Substitutions in a nanobody designed against bacterial ribosomal protein uL18

The starting design is a 125-residue nanobody (VHH) that lies across the strands and adjoining loops of uL18, a protein of the bacterial large ribosomal subunit. All structures and outcomes described here come from computation, and none has been measured experimentally.

Target sequence: MSKTAQKSVLRERRKKRIRKKIGGGTSERPRLSVFRSDMHVYAQVIDDLNGVTLASVSSFERGNHRRANVEVCQELGKTLAERCKAKNIGAVVFDKNGFAYHGRVKALADGARDGGLQF

Starting nanobody sequence: DVQLVESGGGLVQPGGSLRLSCAASGFTSNDYRMGWFRQAPGKEREFIGAIIWPFGATYYAVSEKGRFTISRDNSKNTLYLQMNSLRPEDTAVYYCAAGSLKDSGANLEEYAKYWGQGTLVTVSS

Here is the predicted structure of the unmutated complex.
């Protein structure tokens, strides 16, 4: 089976419209997905259509020892927006993965918006 | 030293199922991402999916959606790949890979620091 046949299968799936909002990030509007634990937060901007993470941030980048508070999450949001801008990504679809929209999750989103990311 | 050891590959008939394992050792903390790649003969290595270990969050290449499932056993530091409805085009060497969440902005599909030796899966009648 050639690369051409495999690419044809992948191209066919790309022709399918995004069917689900939560799994529906595309190259043009990738999905900003946020996760948190007691100590840490992780966010990624993913093109679900192609299965590619385009940018990410993690509170582990600041060391394992330090709990990610609201202030840290806001800074991580700004950093994520900068990384997105470097990849010509200006707009995303937000997915909080069932976490409540307040505290650290909200702070990360606010930081990303302050950094110019639209959602 | 970080080591990743894959197992569970073998010969399977089309339509069959197979579960691959990747035993991880030598990590000093749980601050990593870990995932699966494959390389078919004569083709480029291809990303399958990954897990963000501290959160248990998984994501997949779109072409593998619905057939492959990534899971883990925290107590054994072991990553799994459950493959269902296998086809001859799934024949490949399957690799386990890992990278640190401390690496700035690095994604597993672009930057995997640690790799296993691979396990061969052959799907044939």
């Amino acid at each position: 089976m050639s690369k051409t046949a495999q690419k044809s299968v992948l191209r066919e799936r790309r022709k399918k419209r995004i069917r689900k909002k939560i799994g529906g990030g595309t190259s043009e509007r990738p999905r900003l997905s946020v996760f948190r634990s007691d100590m840490h937060v992780y966010a990624q901007v993913i093109d679900d259509l192609n299965g590619v993470t385009l940018a990410s941030v993690s509170s582990f980048e600041r060391g394992n020892h330090r709990r990610a508070n609201v202030e840290v999450c806001q800074e991580l949001g700004k950093t994520l927006a900068e990384r997105c801008k470097a990849k010509n990504i200006g707009a995303v679809v937000f997915d909080k993965n069932g976490f409540a929209y307040h505290g650290r999750v909200k702070a990360l989103a606010d930081g990303a918006r302050d950094g110019g990311l639209q959602f | 030293d970080v080591q990743l050891v894959e197992s569970g590959g073998g010969l399977v008939q089309p339509g069959g199922s197979l579960r691959l394992s990747c035993a991880a050792s030598g990590f000093t903390s749980n601050d990593y991402r870990m995932g699966w790649f494959r390389q078919a003969p004569g083709k480029e290595r291809e990303f399958i999916g990954a897990i963000i270990w501290p959160f248990g969050a998984t994501y997949y290449a779109v072409s593998e959606k619905g057939r492959f499932t990534i899971s883990r056993d925290n107590s054994k530091n072991t990553l799994y790949l459950q493959m269902n409805s296998l086809r001859p085009e799934d024949t490949a060497v399957y690799y386990c890979a890992a990278g640190s969440l401390k690496d700035s902005g690095a994604n597993l599909e672009e930057y995997a620091k640690y790799w296993g030796q691979g396990t061969l899966v052959t799907v044939s009648s």

Residues are numbered sequentially along each chain, without an antibody numbering scheme. In the binder's CDR2, F55 sits against target F35, R36, S37, H40, V41, Y42 and F60. Around it, binder I52, P54, A57 and Y59 meet target Y42, F60, F35 and I46, respectively. CDR1 residues S29 and D31 hydrogen-bond to target N64, and framework V62 rests on the target's D48–N50 loop. In CDR3, L101 and K102 lean on target F60, while N107 and E109 hydrogen-bond to target T53. Each variant is built on and compared with the baseline, the best design up to that point.

1. By the model's reckoning, the K102F/G105N variant is a far weaker binder than the starting design. In the baseline, binder K102 lies against target F60, and G105 only grazes target S56, E61 and R83. The variant cannot be placed reliably, so its contacts are unknown. CDR3 may lack room for the new side chains, but neither substitution can be blamed individually.

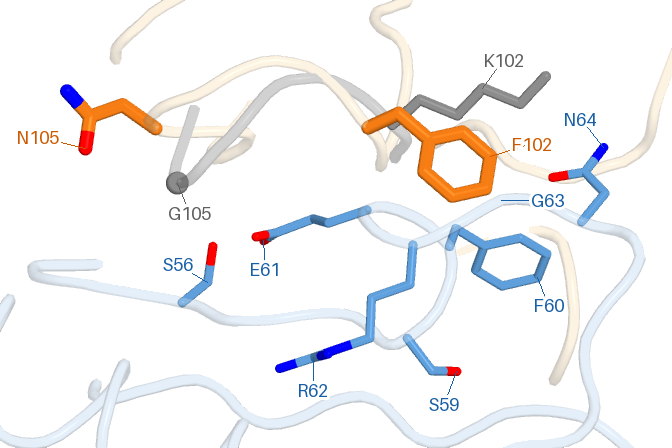
K102F and G105N overlaid on the baseline pose near target S56, F60 and E61, with old side chains gray, new ones orange and target residues blue. Only one of the repeated predictions is pictured each time, with dashes for its possible hydrogen bonds; the description keeps to bonds found in a majority of the models.

2. In comparison to the baseline, the binder carrying E109R shows a large gain in predicted affinity. The CDR3 glutamate hydrogen-bonds to both the side chain and backbone of target T53, whereas the arginine has no persistent partner. The binder shifts, however, so that its R33 hydrogen-bonds to target S56 and its A106 settles against target T53 and A55. The charge reversal may therefore help by allowing a better overall fit. E109R is carried forward.

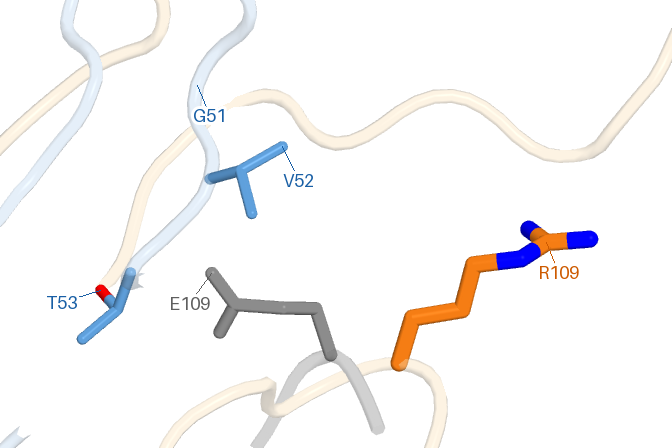
E109R beside target G51, V52 and T53.

3. Where A57V is made, the computed affinity slips. Alanine and valine at this CDR2 position both touch target F35, so the added methyl groups reach no new partner, and binder R33 loses a hydrogen bond to target Y42. The branched side chain may disturb the seating of this particular baseline, which is kept.

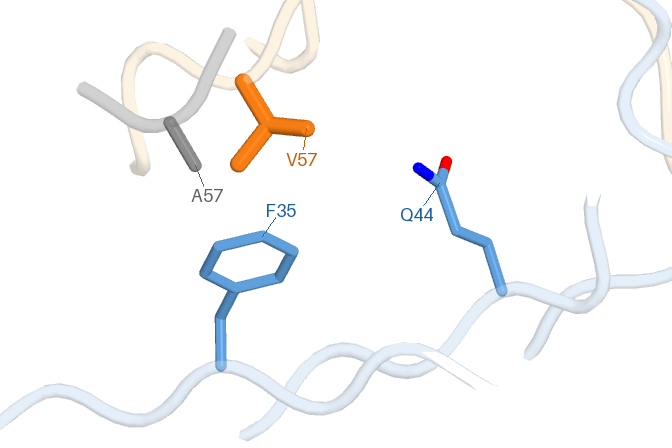
A57V with target F35 and Q44.

4. For F55T, the calculation gives much weaker binding. The binder's phenylalanine spans the target patch that includes F35, H40 and Y42, and with threonine no dependable bound arrangement emerges. A short, polar side chain probably cannot replace the broad nonpolar surface that the ring buries there.

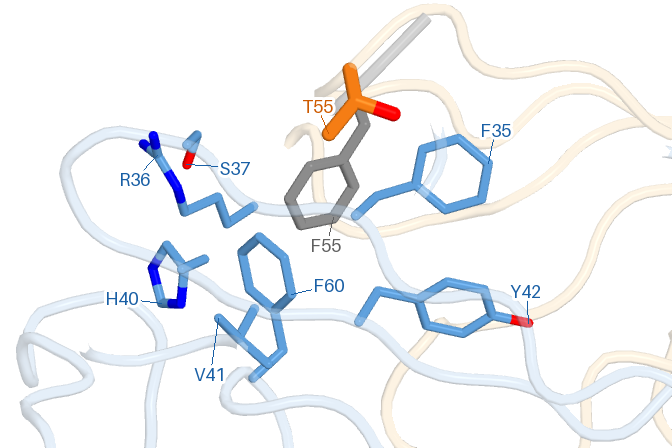
F55T overlaid on the baseline pose, with target F35–S37, H40–Y42 and F60.

5. Evaluated with I52L and F55H together, the nanobody is predicted to bind far more weakly than the baseline. Both original CDR2 residues touch target Y42, and the variant's position is too uncertain to assign new contacts. Leucine moves a branch point, while histidine offers a smaller, more polar ring. Either could loosen the packing, and this variant does not separate them.

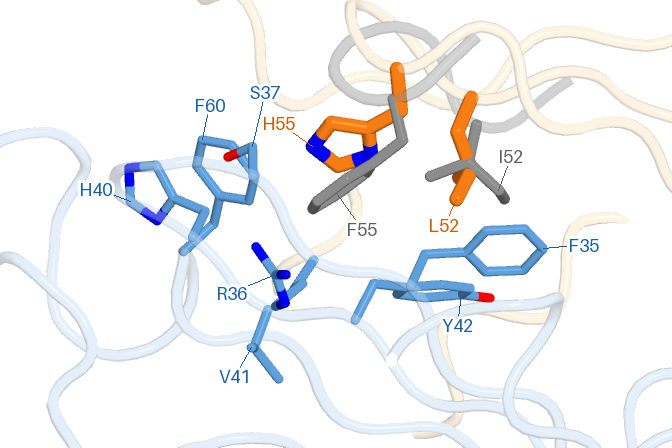
I52L and F55H superimposed on the baseline pose near target F35, H40, Y42 and F60.

6. Given F55M and Y59W, the model expects greatly diminished binding. In the baseline, binder Y59 lies against target Q44 and I46 and hydrogen-bonds to target T53. Tryptophan adds bulk there and removes the hydroxyl, while methionine replaces the rigid ring of F55 with a flexible chain. No trustworthy complex results, and the cost cannot be divided between the two substitutions.

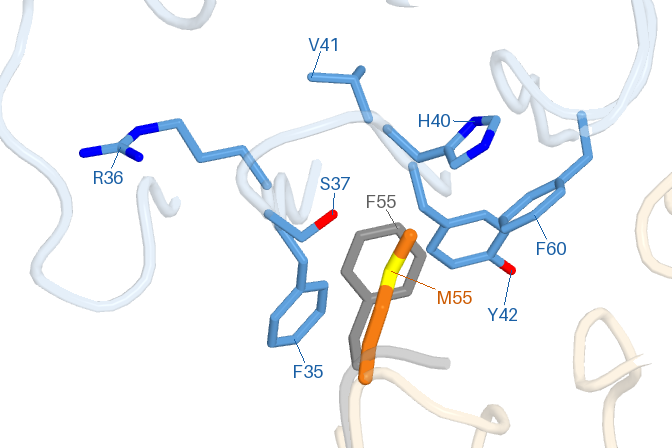
F55M placed on the baseline pose among target F35, R36, H40 and Y42.

7. The model rates the Y59T/S104G variant a stronger binder than the baseline. Binder T59 keeps target I46 and reaches G51, giving up the tyrosine's contacts with Q44 and T53. Binder position 104 remains at the fringe of the interface. Nearby, the binder's G105 backbone gains a hydrogen bond to target S56, and N107 gains one to the target T53 backbone, although binder R33 releases target Y42 and A106 leaves T53. A smaller residue at 59 or a more pliable CDR3 could explain the rearrangement. Both substitutions are carried forward.

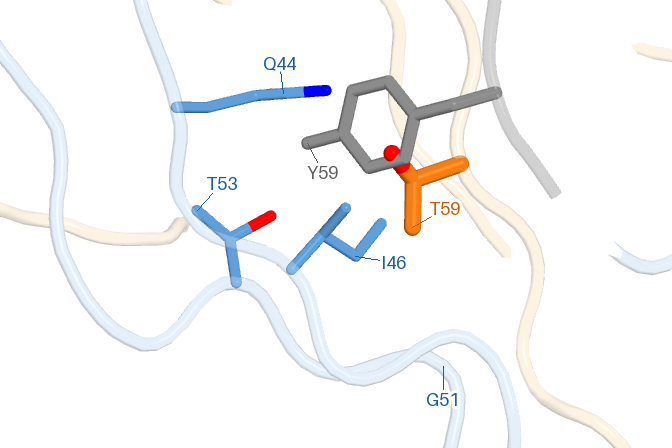
Y59T with target Q44, I46, G51 and T53.

8. Relative to the baseline, the binder carrying P54E and A57V shows a gain in modelled affinity. Binder E54 retains the proline's contact with target F60 and adds a hydrogen bond to target S37, which a proline side chain cannot make. V57 stays on target F35. The binder's L101 backbone also gains a hydrogen bond to target S58, while F55 parts from target F60. Because A57V alone is unfavorable in variant 3, the gain plausibly involves E54, but the baseline has since changed and valine may now contribute. Both join the baseline.

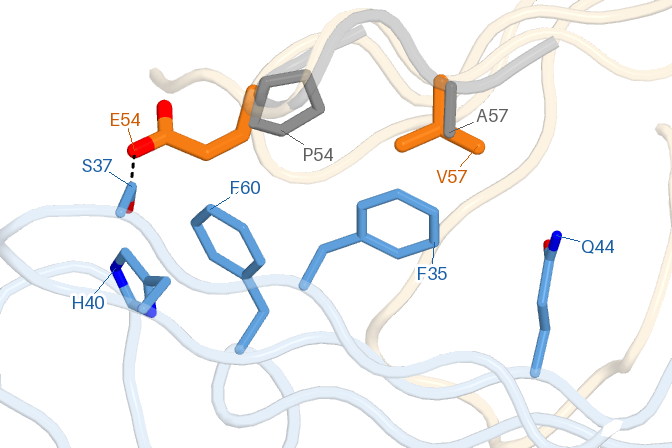
P54E and A57V near target F35, S37, H40, Q44 and F60.

9. With F55Y, the predicted affinity falls steeply. Tyrosine still meets target F35, R36 and Y42 and adds a hydrogen bond to the H40 backbone, but the close packing against S37, H40 and V41 is gone. Binder D31 also loses target N64. Accommodating the hydroxyl seems to displace the ring, at a cost that the new bond does not repay.

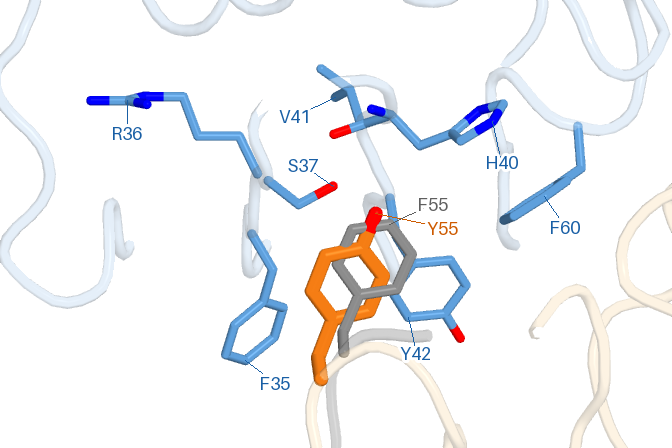
F55Y among target F35–S37, H40–Y42 and F60.

10. Computed binding for D31M with I52V is essentially unaltered. In CDR1, methionine gives up the aspartate's hydrogen bond to target N64 and lies against target H40 and F60, and binder S29 likewise exchanges N64 for F60. Binder V52 meets target Y42 as isoleucine does. New packing may offset the lost polar contacts. Neither substitution is retained.

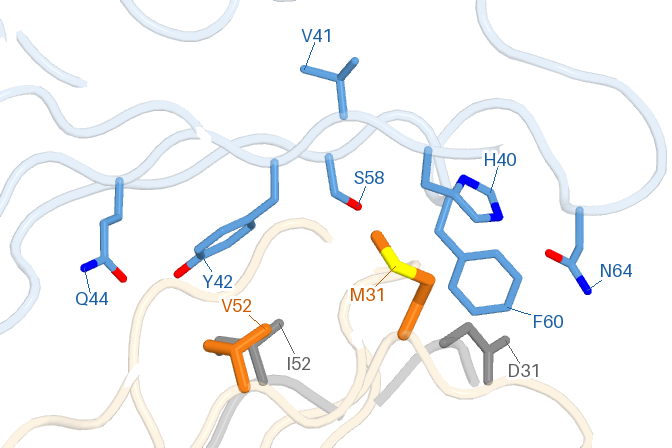
D31M and I52V with target H40, Y42, F60 and N64.

11. With N30M and F55M, the nanobody is expected to bind much more weakly than the baseline. N30 in CDR1 only brushes target F60, whereas binder F55 is central to the interface. The model finds no convincing placement for the variant. F55M is shared with variant 6 and is the likelier cause, although neither variant tests it alone.

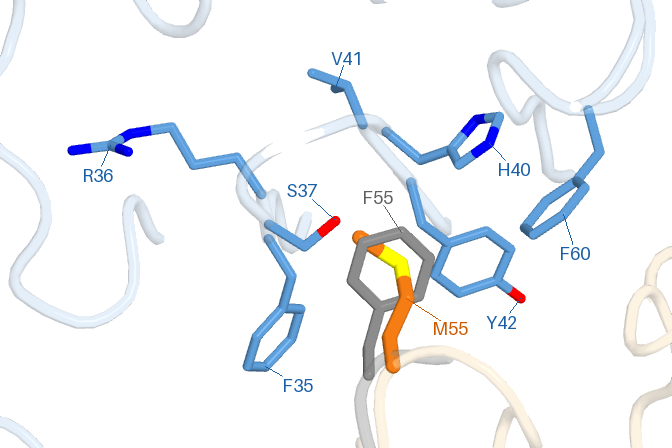
F55M overlaid on the baseline pose beside target F35, S37, H40 and Y42.

12. Given V57A and G104D, the model expects sharply reduced binding. Binder A57 still touches target F35, and D104 forms a salt bridge with target R83, which the glycine hardly reaches. Meanwhile, binder R109 loses a hydrogen bond that it makes to the target G51 backbone in the current baseline. These contacts do not explain so large a drop. Lost glycine flexibility or thinner packing at 57 may contribute.

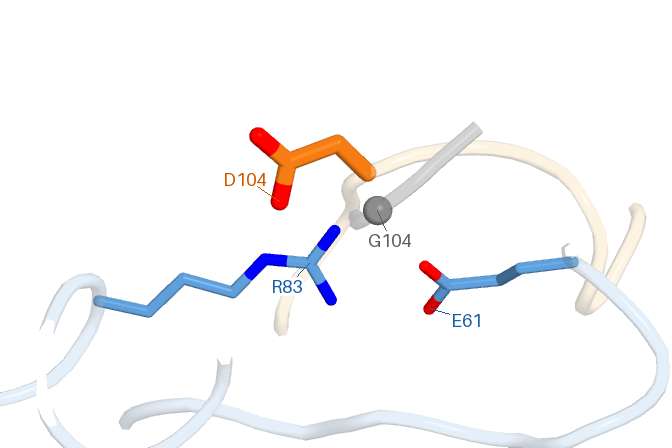
G104D with target E61 and R83.

13. By the model's estimate, the N107E variant is a weaker binder than the baseline. Glutamate preserves the asparagine's hydrogen bond to the target T53 backbone and adds packing against that residue. Elsewhere, the hydrogen bonds from binder R33 to target S56 and from the binder L101 backbone to target S58 disappear. The longer, charged side chain may fit locally at the expense of the rest of the interface.

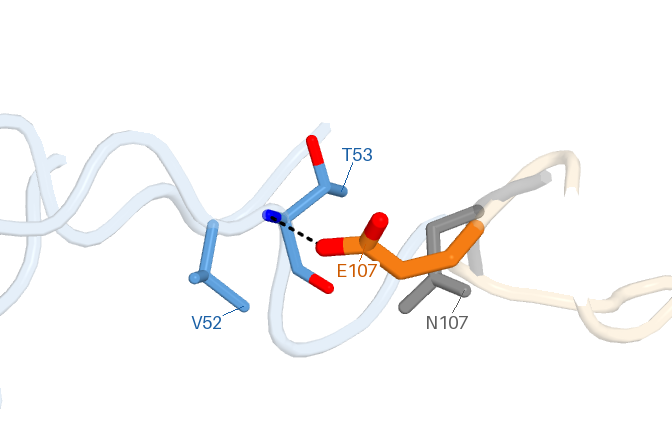
N107E beside target V52 and T53.

14. Compared with the baseline, the binder carrying V57A and A106G shows a loss of predicted affinity. Binder position 57 again keeps target F35, but removing the methyl group at 106 ends the packing against target A55. CDR3 also loses its hydrogen bonds to target G51, T53 and S58, despite a new one from K102 to target N64. Alanine may help seat this loop, though its effect is not separated from that of V57A.

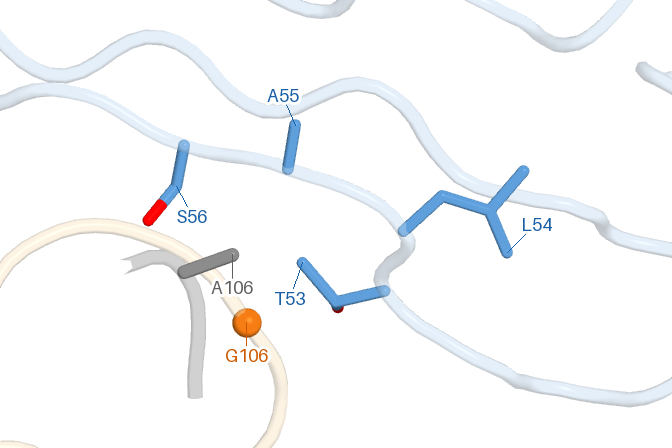
A106G alongside target T53, L54, A55 and S56.

15. Where I52V is made alone, the modelled affinity is roughly preserved. Both branched side chains rest on target Y42. Binder R33 switches its hydrogen bond from target S56 to Y42, and binder E110 gains a salt bridge with target K87, while L101 loses its bond to target S58. As in variant 10, isoleucine's extra carbon appears dispensable. The baseline keeps I52.

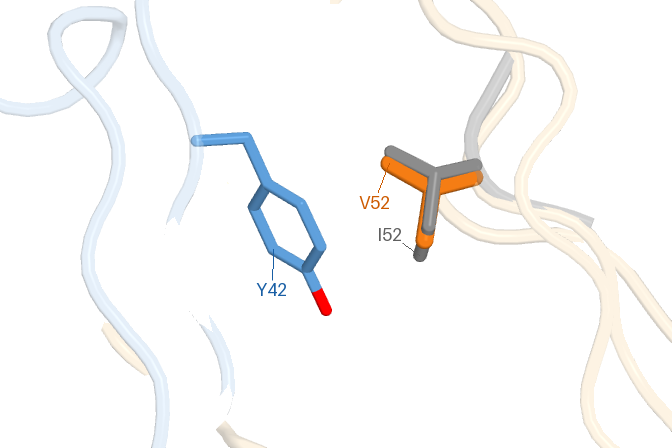
I52V next to target Y42.

16. For F55H alone, the prediction is far weaker binding. Phenylalanine covers target F35–S37 and H40–Y42, whereas the histidine variant has no well-defined position on the target. This substitution suffices for a large loss here, and it may also account for variant 5. Aromatic character by itself appears insufficient when the ring is smaller and more polar.

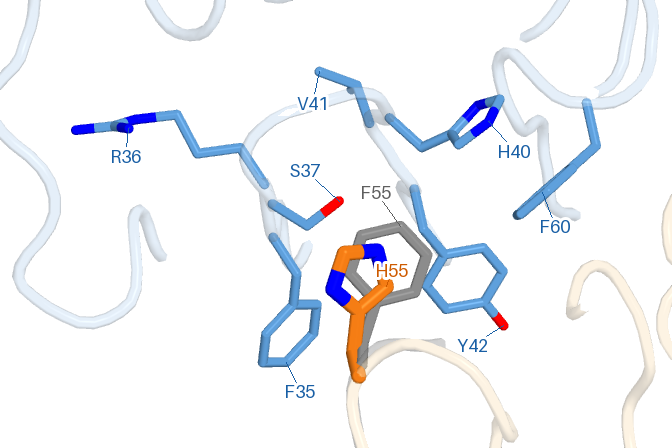
F55H superimposed on the baseline pose, with target F35–S37, H40–Y42 and F60.

The best design overall is variant 8, which carries P54E, A57V, Y59T, S104G and E109R. It is predicted to bind far more strongly than the starting design, and its interface is modelled with confidence.

Final nanobody sequence: DVQLVESGGGLVQPGGSLRLSCAASGFTSNDYRMGWFRQAPGKEREFIGAIIWEFGVTTYAVSEKGRFTISRDNSKNTLYLQMNSLRPEDTAVYYCAAGSLKDGGANLREYAKYWGQGTLVTVSS

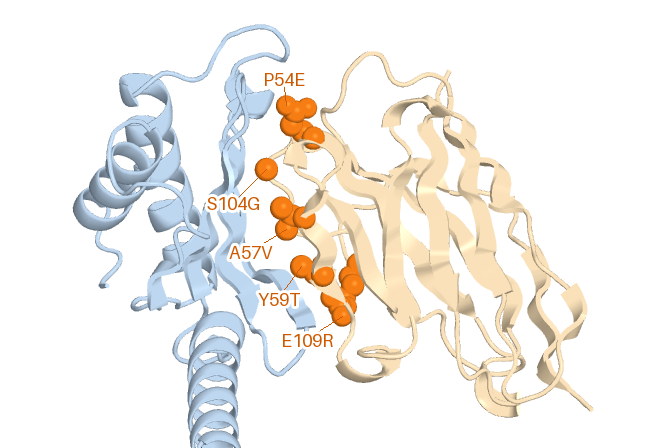
The whole final complex, with the target pale blue, the binder pale orange and side chains that differ from the start shown as orange spheres.

The predictions favor, above all, phenylalanine at binder position 55, set against target F35–S37 and H40–Y42. Around it they favor compact side chains: isoleucine or valine at 52 on target Y42, threonine at 59 on target I46, and valine at 57 on target F35, accompanied by glutamate at 54 bonding to target S37. Support for the choices at 54, 57 and 59 comes only from paired substitutions, and valine at 57 depends on its context. CDR1 hydrogen-bonds to target N64, though packing on target H40 and F60 appears to serve equally well.

Along target G51–S58, the preferred CDR3 makes hydrogen bonds involving backbone atoms, with glycines at 104 and 105, alanine at 106, asparagine at 107 and arginine at 109, while L101 and K102 cover target F60. The predictions argue against glutamate at 107 or 109 and against smaller, more polar or more flexible replacements for F55. They also caution against adding a hydrogen bond or salt bridge at the expense of the surrounding fit.